# Reading an antibody interface, one substitution at a time

The starting design is an antibody Fv modelled against a nuclear transport factor 2 family protein from Phenylobacterium sp. Residues are numbered sequentially along each chain.

Target: MPSQDDTRLTLERYAAAWLKGDLPTLSALYADDIVFTYLGQHGLAGRHEGKPRALAALAEFTRRTGRRLKAVTDVMAGPNLGALVVREAMGPDAVEVTRVLVYTVRGGLMRTCTIYDEDPALIDRLVGDKPL

Starting design: VH: QVQLQQSDAELVKPGASVKISCKASGYTFTNDEAHWAKQKPEQGLEWIGYILIDDGSTKYNEKFKGKATLTADKSSSTAYMQLNSLTSEDSAVYFCKRDDIDHWGQGTTLTVSS VL: DIQMTQSPASLSVSVGETVTITCRASENIQFDLAWYQQKQGKSPQLLVYAIGFLADGVPSRFSGSGSGTQYSLKINSLQSEDFGSYYCQHDGGYPWTFGGGTRLEIK

The predicted pose of the binder on its target:
């Protein structure tokens, strides 16, 4: 049975990899069948199924928004579900926003990620309408 | 199809000003950023700044404040960069990049000679 | 401002060789690292964004890697069309900053 300690460790490893730009570790923590879901009304919104597509969507989001992780303010972990609460700087003016990333975790791997934004209108504007 | 066309090479005297253009064609953009960069021969690129085509808002590298002035004409999808008080240090190739299409213009060579 | 230190400045190699170009950032830039190719007399062309993601149409012989402050572009089995200059770029905030470039020449 998964435990909240195992889920917490997985999220902590992911957060550390994110902070230092450790793409190999970040990628290794994704399940092959991971599903990333962006909410909002922009070109990257919706479900991105499978590791190659999820990583491509993540890279495009990063490039379009210029996002920079400033802090991981909380790591929340249950036995199968966890969340990262983060502060990120976005766009050319480095506007800081809170984001909540909710994951399902099984076997030390992330299976789904849904991303909740404090300011969805800002994200929509920065990402634009161009699909992946 | 989608093209970025910059204005022709310029040969100018020290102390003059020049205005370089960058026109996008073949696509209508929303929230289009036009970035400018300087490249001296056999050297790296330096970012000058950008302008949002739609509303004319700008951001400059501190190094180029007072040297460069960015403007835009939304109706023609054209960005402009004016360079003032030219010296030989301004001789370079200048590129525009339209961020929405992730393309660079062909470059505009500026030669400042006495 | 973030400084990008690129090495080597030039490299003479033969078709079929594998080359590695390196770039050091003055501070952690997370994923905000791109690579450009520039042929003589032409504009830069994006090769790699977000450390290791190939731009559209870029052959798989190109790969990017790195984390924190140390980054690399690798070209496996060099082809004749790969000769030119290469630049790394920090693109996560302003000002954008570029490495000094690497000129890749035929031996």
């Amino acid at each position: 049975m998964p435990s909240q300690d195992d889920t917490r460790l997985t999220l902590e490893r992911y957060a550390a990899a994110w902070l230092k730009g450790d793409l190999p570790t970040l990628s290794a923590l994704y399940a092959d069948d991971i599903v990333f879901t962006y909410l909002g009304q922009h070109g990257l919104a919706g479900r991105h199924e499978g590791k190659p597509r999820a990583l491509a969507a993540l890279a495009e989001f990063t490039r379009r928004t210029g996002r920079r992780l400033k802090a991981v303010t909380d790591v929340m972990a249950g036995p199968n579900l966890g969340a990262l609460v983060v502060r990120e700087a976005m766009g050319p003016d480095a506007v800081e926003v809170t984001r909540v990333l909710v994951y399902t975790v099984r076997g030390g791997l992330m299976r789904t990620c849904t991303i909740y934004d404090e300011d969805p209108a800002l994200i929509d504007r920065l990402v634009g309408d161009k699909p992946l | 199809q989608v093209q970025l066309q910059q204005s022709d090479a310029e040969l100018v005297k020290p102390g003059a000003s020049v205005k370089i253009s960058c026109k996008a064609s073949g696509y209508t953009f929303t929230n289009d950023e036009a970035h400018w960069a300087k490249q001296k021969p056999e050297q790296g690129l330096e970012w000058i700044g950008y302008i949002l085509i739609d509303d004319g808002s700008t951001k400059y590298n501190e190094k180029f404040k007072g040297k460069a002035t960015l403007t835009a004409d939304k109706s023609s999808s054209t960005a402009y960069m004016q360079l003032n008080s030219l010296t030989s240090e301004d001789s370079a190739v200048y590129f525009c990049k339209r961020d929405d299409i992730d393309h660079w213009g062909q470059g505009t060579t500026l030669t400042v000679s006495s | 401002d973030i400084q990008m230190t690129q090495s080597p400045a030039s490299l003479s190699v033969s078709v079929g060789e594998t080359v590695t170009i390196t770039c050091r950032a003055s501070e952690n830039i997370q994923f905000d690292l791109a690579w450009y190719q520039q042929k003589q007399g032409k504009s830069p062309q994006l090769l790699v964004y977000a450390i290791g993601f190939l731009a559209d149409g870029v052959p798989s012989r190109f790969s990017g890697s790195g984390s924190g402050t140390q980054y690399s572009l690798k070209i496996n089995s060099l082809q004749s069309e790969d000769f030119g200059s290469y630049y790394c770029q920090h693109d996560g905030g302003y000002p954008w900053t570029f490495g000094g470039g690497t000129r890749l020449e035929i031996k």

The light chain makes most of the contacts. In CDR-L1, Asn28 and Gln30 hydrogen-bond to the target's backbone, while Phe31 lies against target Trp18, Gly21, Leu23 and Leu26. Light Tyr49, Ala50 and Phe53 meet the target helix bearing Ala59. Light Tyr94 and heavy Tyr50 rest on target Pro92, and heavy Asn31 bonds to the backbone of target Arg125.

All structures and binding changes here come from a computer model, and none has been measured. Each variant is compared with the current lead, initially the starting design.

## Light Q30G

Q: Does light Q30G compromise predicted binding?

A: Yes, severely. Light Gln30 hydrogen-bonds to the backbones of target Leu19 and Leu69 and nestles against both residues. Glycine has no side chain to span them, which probably explains why the model finds no reliable pose.

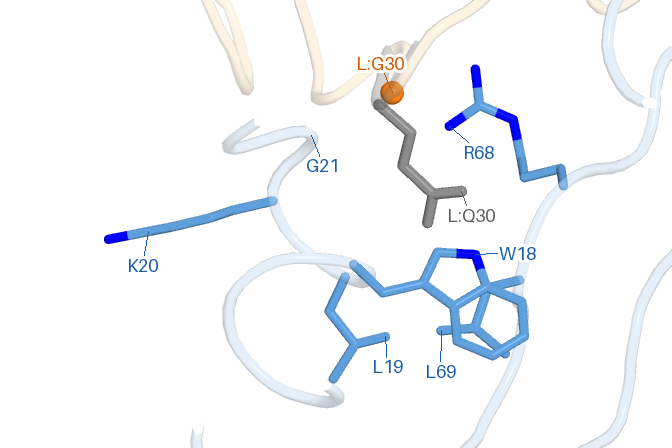
Light Q30G laid onto the earlier pose near target Leu19 and Leu69, with the old side chain gray, the new residue orange and target residues blue. In every panel, a dashed line is a polar contact in that particular model; only those that persist from model to model count as bonds in the text.

## Light Q30K

Q: How does light Q30K affect the computed favourability of binding?

A: It falls sharply, and the pose becomes uncertain. Lysine has the reach, but its charged tip only donates hydrogen bonds, whereas glutamine's neutral amide both donates and accepts. Length alone seems insufficient here.

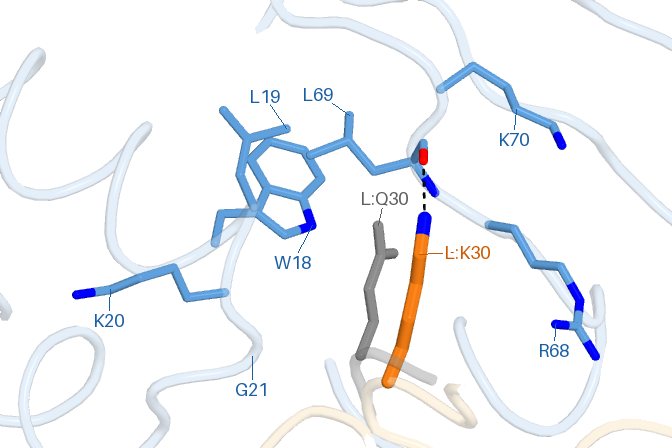
Light Q30K near target Leu19, Arg68, Leu69 and Lys70.

## Light F31M

Q: Is predicted binding lost with light F31M?

A: Much of it is, and no dependable pose remains. Light Phe31 covers the hydrophobic patch around target Trp18, Leu23 and Leu26. Methionine is also nonpolar, but its flexible chain may be a poor replacement for a broad, rigid ring.

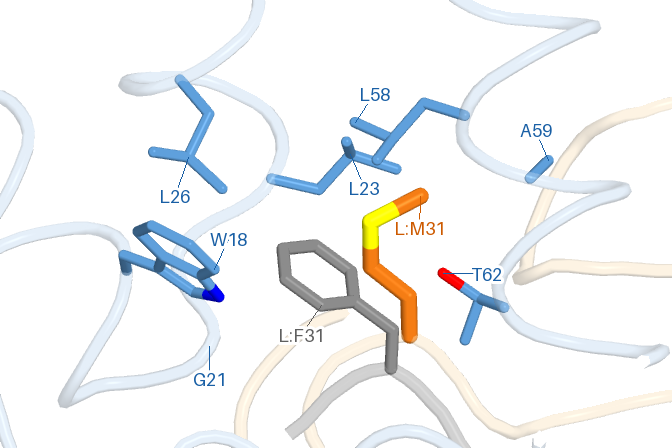
Light F31M beside target Trp18, Gly21, Leu23 and Leu26.

## Light G92R

Q: If I introduce light G92R, does modelled binding go down?

A: Yes, steeply. Light Gly92, in CDR-L3, only grazes target Gly66. Arginine lies against target Arg68 and bonds to it through its own backbone, while heavy Asp99 gains a backbone hydrogen bond to target Arg63. However, light Gln30 stops packing against target Leu69, and light Ala50 against target Ala59. A bulky cation beside a target arginine may unsettle the surrounding fit.

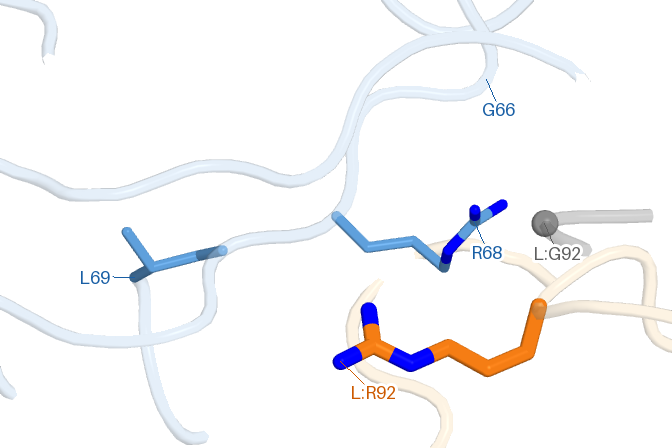
Light G92R near target Gly66, Arg68 and Leu69.

## Light A50N

Q: Tell me whether light A50N weakens predicted binding.

A: No, it stays about level. Light Ala50, in CDR-L2, sits against target Ala59, whereas asparagine just brushes target Leu23, Ala59, Thr62 and Arg63. The amide appears to be tolerated without finding a useful partner, so alanine stays.

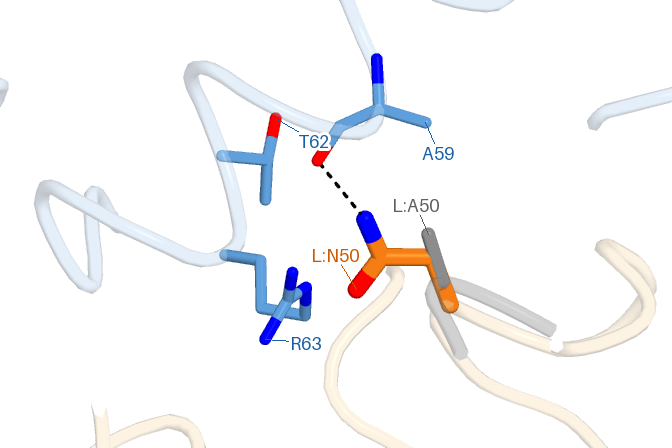
Light A50N beside target Ala59, Thr62 and Arg63.

## Light F31S

Q: What does light F31S do to the modelled favourability of binding?

A: It drops a long way, leaving no trustworthy pose. Small, polar serine presumably cannot cover the target's tryptophan and leucines as light Phe31 does.

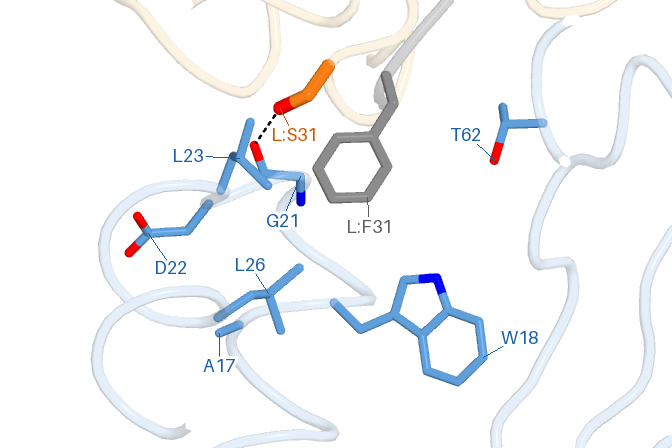
Light F31S near target Trp18, Leu23 and Leu26.

## Light F53N

Q: Does light F53N cost any predicted binding?

A: Yes, a great deal, and the model cannot place the antibody with confidence. Light Phe53, in CDR-L2, lies on target Leu23, Leu55 and Ala59. These side chains offer an amide no hydrogen bonds, so asparagine likely gives up hydrophobic burial for nothing.

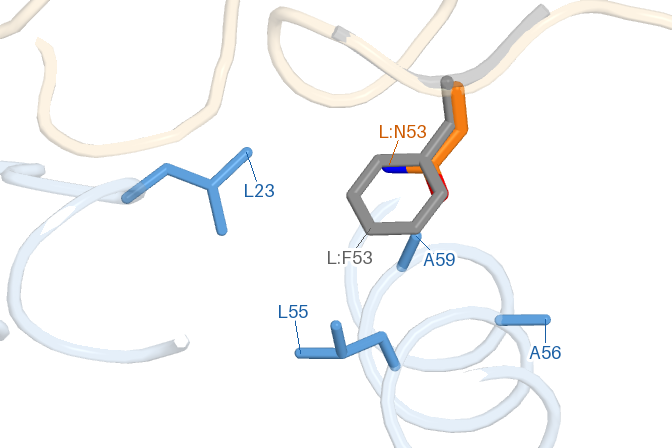
Light F53N facing target Leu23, Leu55, Ala56 and Ala59.

## Light F31L

Q: So if I make light F31L, does computed binding drop?

A: Yes, heavily, again without a reliable pose. Leucine keeps the greasy character of light Phe31 but is smaller and not flat. With methionine and serine also faring badly, the patch by target Trp18 seems to need the ring's size and shape.

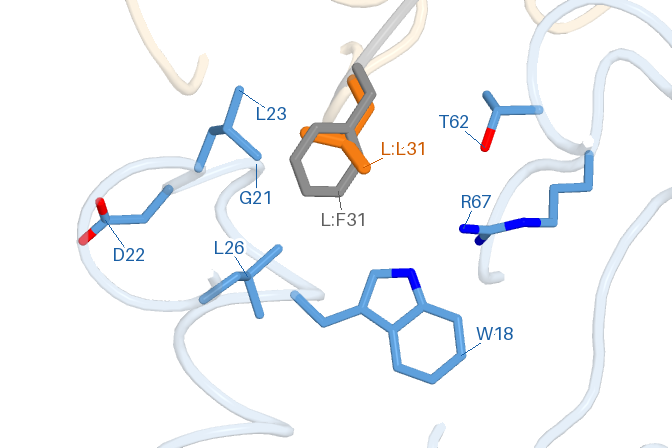
Light F31L near target Trp18, Gly21, Leu23 and Leu26.

## Light D32Y

Q: Is binding predicted to suffer with light D32Y?

A: Yes, badly, and the pose is left in doubt. Light Asp32, in CDR-L1, makes only glancing contact with target Thr62, Arg67 and Arg68. Those contacts hardly explain such a loss, though a large ring may crowd this spot.

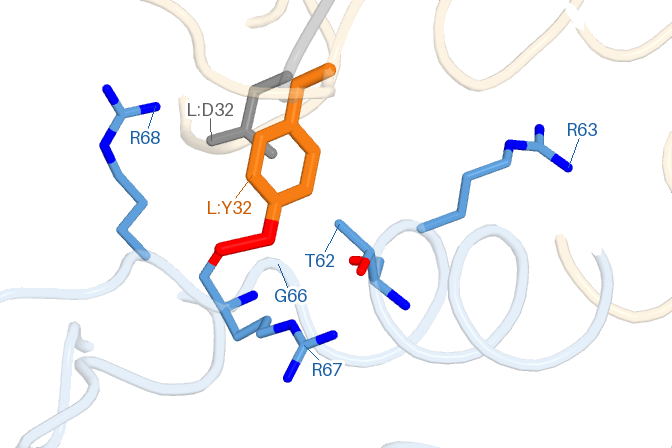
Light D32Y near target Thr62, Arg67 and Arg68.

## Heavy D100L

Q: How does the predicted favourability of binding respond to heavy D100L?

A: It goes up. Heavy Asp100, in CDR-H3, scarcely reaches target Lys130, while leucine hydrogen-bonds to that residue through its own backbone. Heavy Phe29 also settles against target Asp129 and Lys130. Since neither gain uses the leucine side chain, the benefit may come from how the loops sit. This variant becomes the current lead.

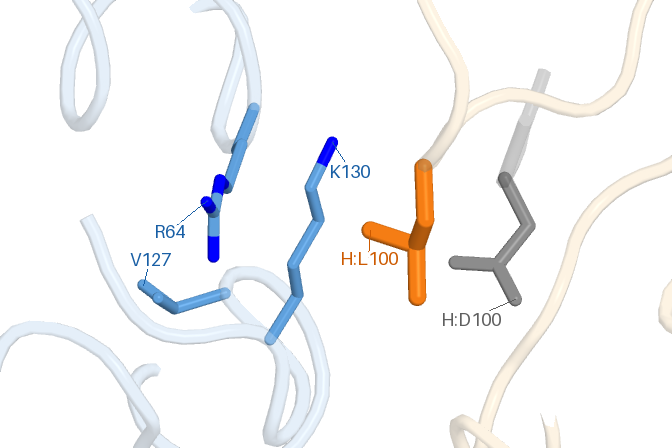
Heavy D100L near target Arg64, Val127 and Lys130.

## Light Q30I

Q: With heavy D100L in place, is modelled binding lost with light Q30I?

A: Yes, it declines greatly, and no convincing pose emerges. Isoleucine might seem suited to target Leu19 and Leu69, but it cannot hydrogen-bond to their backbones as the light Gln30 side chain does. That is the likely cost.

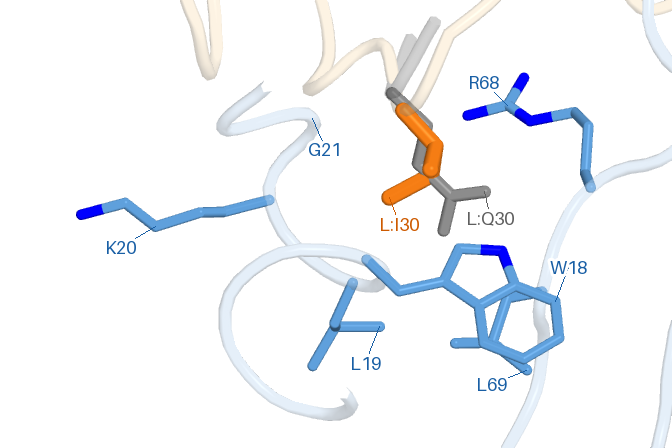
Light Q30I laid onto the earlier pose near target Leu19 and Leu69.

## Heavy D99S

Q: If I introduce heavy D99S, is binding expected to go down?

A: Yes, by a wide margin. Heavy Asp99, in CDR-H3, only skims target Arg63 and Arg64, and serine skims just Arg63. Elsewhere, heavy Asp102 loses a salt bridge with target Arg63, and heavy Phe29 leaves target Asp129 and Lys130. Heavy Asp99 may help position its loop or provide negative charge near the arginines.

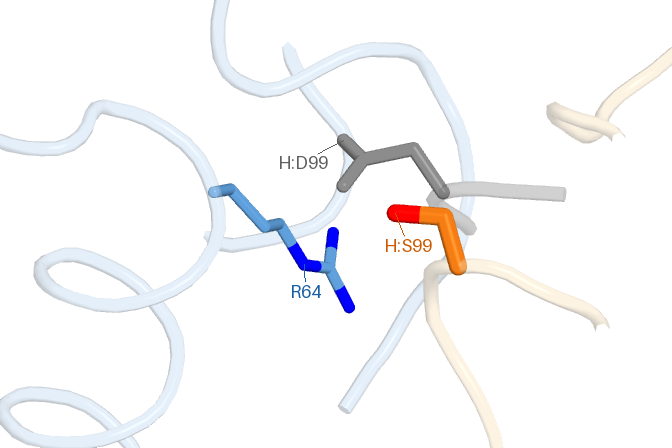
Heavy D99S near target Arg64.

## Light Q30V

Q: Tell me if light Q30V compromises computed binding.

A: It does, drastically, and the pose is unreliable. Valine is short and has no polar group to offer the backbones of target Leu19 and Leu69. All four replacements for light Gln30 lack its amide, suggesting that this group anchors the loop.

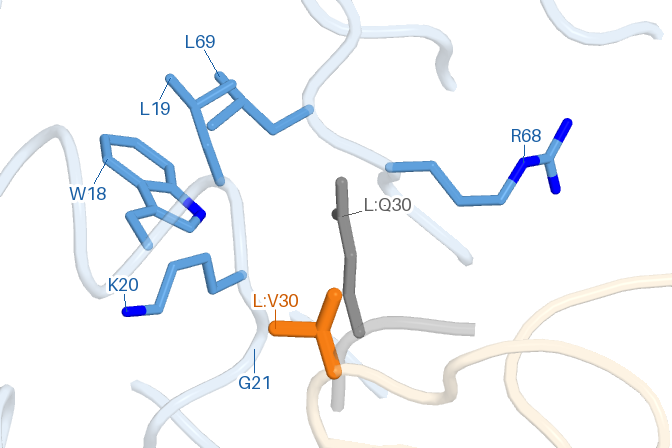
Light Q30V near target Leu19, Arg68 and Leu69.

## Light F31L revisited

Q: How is the predicted favourability of binding affected by light F31L, now that the current lead carries heavy D100L?

A: It goes down, though less dramatically than before. Leucine keeps the ring's contacts with target Gly21, Leu23 and Leu26 but misses Trp18, and light Gln30 loses its bond and packing with target Leu19.

Heavy Thr30 and Asn31 gain bonds to the backbones of target Asp129 and Leu126, respectively, and heavy Asp99 forms a salt bridge with target Arg63. These apparently cannot offset the loosened CDR-L1, so light Phe31 stays.

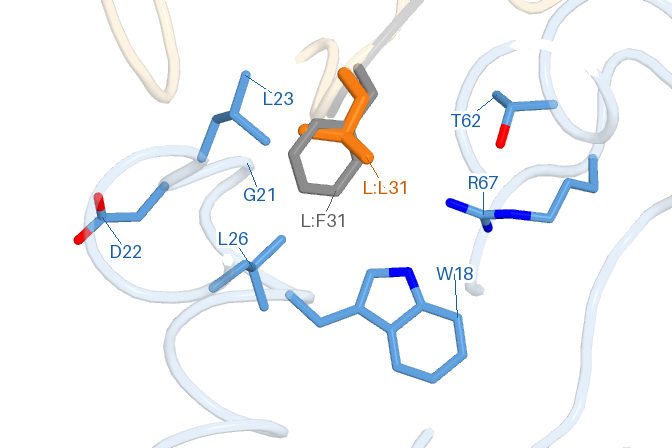
Light F31L beside target Trp18, Gly21, Leu23 and Leu26.

## Light Y94F

Q: Is any modelled binding lost with light Y94F?

A: No, binding is predicted to improve. Both rings at this CDR-L3 position rest on target Pro92, but phenylalanine adds a backbone-to-backbone hydrogen bond with it. Light Gln30, Phe31 and Asp32 gain packing against target Arg68, Asp22 and Gly66, respectively. Meanwhile, heavy Phe29 slips off target Asp129 and Lys130, and the salt bridge from heavy Asp102 to target Arg63 is lost.

Removing the hydroxyl may let the light chain seat more closely. The substitution joins heavy D100L in the current lead.

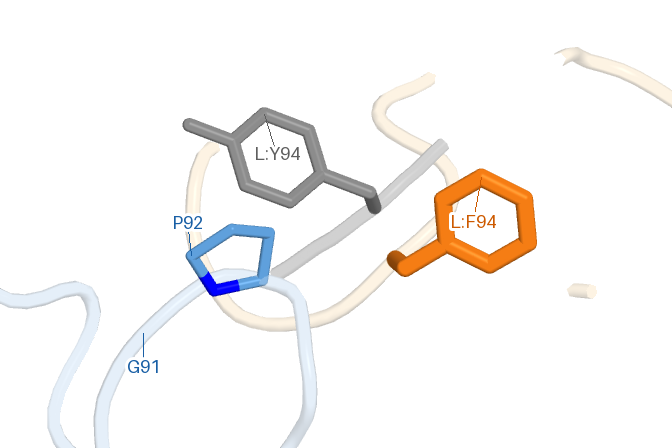
Light Y94F beside target Gly91 and Pro92.

## Heavy T30S

Q: So if I introduce heavy T30S, does predicted binding fall?

A: No, it holds roughly steady. Neither threonine nor serine at this CDR-H1 position keeps a stable target contact, so the missing methyl probably matters little. Heavy Ile101 gains packing against target Arg64 without evident benefit, and threonine is retained.

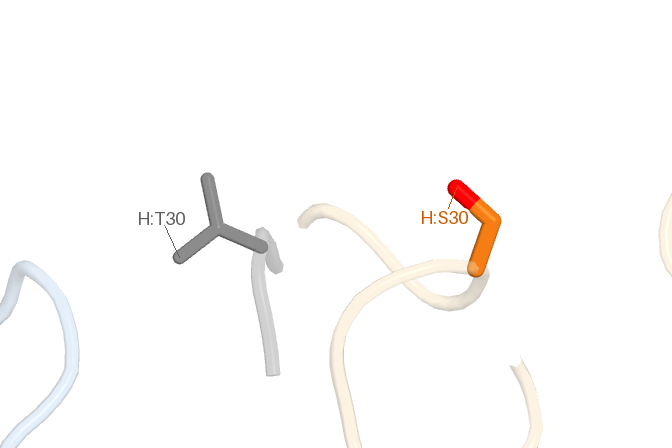
Heavy T30S, with the old binder laid onto the new pose and no target residue close enough to draw.

## Light D32N

Q: Does light D32N compromise modelled binding?

A: No, it strengthens it. In the current lead, light Asp32 lies against target Gly66, whereas asparagine hydrogen-bonds to the backbone of target Arg67. Unlike aspartate, it can donate to a backbone carbonyl, and unlike tyrosine it adds almost no bulk, which plausibly explains the gain. Heavy Phe29 also returns to target Asp129 and Lys130, and the backbone of heavy Thr30 bonds to target Asp129. The substitution is kept.

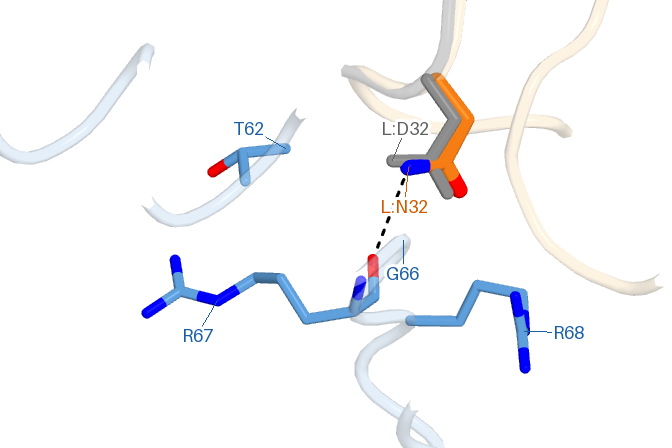
Light D32N near target Thr62, Gly66, Arg67 and Arg68.

## What this target wants from a binder

The best design combines heavy D100L, light Y94F and light D32N. Its modelled interface is confident, and its predicted binding is far better than that of the starting design.

Final design: VH: QVQLQQSDAELVKPGASVKISCKASGYTFTNDEAHWAKQKPEQGLEWIGYILIDDGSTKYNEKFKGKATLTADKSSSTAYMQLNSLTSEDSAVYFCKRDLIDHWGQGTTLTVSS VL: DIQMTQSPASLSVSVGETVTITCRASENIQFNLAWYQQKQGKSPQLLVYAIGFLADGVPSRFSGSGSGTQYSLKINSLQSEDFGSYYCQHDGGFPWTFGGGTRLEIK

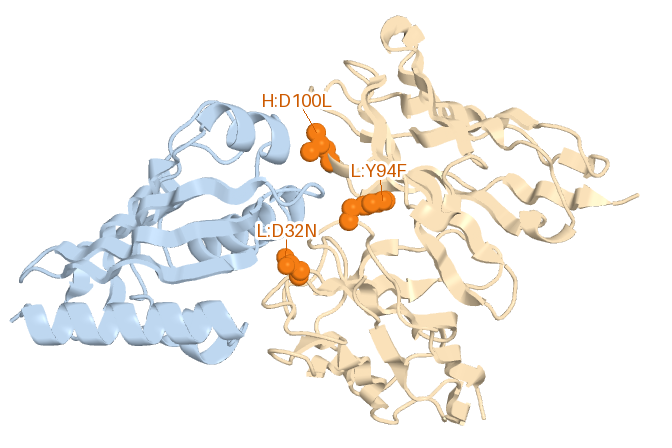
The final complex, with the target pale blue, the binder pale orange and the side chains that differ from the start as orange spheres.

The predictions favor a light chain that pairs amides with exposed target backbone: Gln30 for target Leu19 and Leu69, and Asn32 for target Arg67. They also favor aromatic rings on nonpolar surfaces, with light Phe31 on target Trp18, Leu23 and Leu26, light Phe53 on target Leu23, Leu55 and Ala59, and light Phe94 on target Pro92.

On the heavy chain, they favor leucine over aspartate at 100 and aspartate over serine at 99. In the final model, heavy Phe29 covers target Asp129 to Pro131, while heavy Asp102 and Lys59 form salt bridges with target Arg63 and Asp93, respectively, though these three binder residues are never varied. Light 50 and heavy 30 each tolerate the modest change tried.

The predictions argue against removing the light Gln30 amide, trading light Phe31 or Phe53 for nonaromatic residues, and placing bulky side chains at light 32 or 92, beside the target's Gly66 to Arg68 stretch.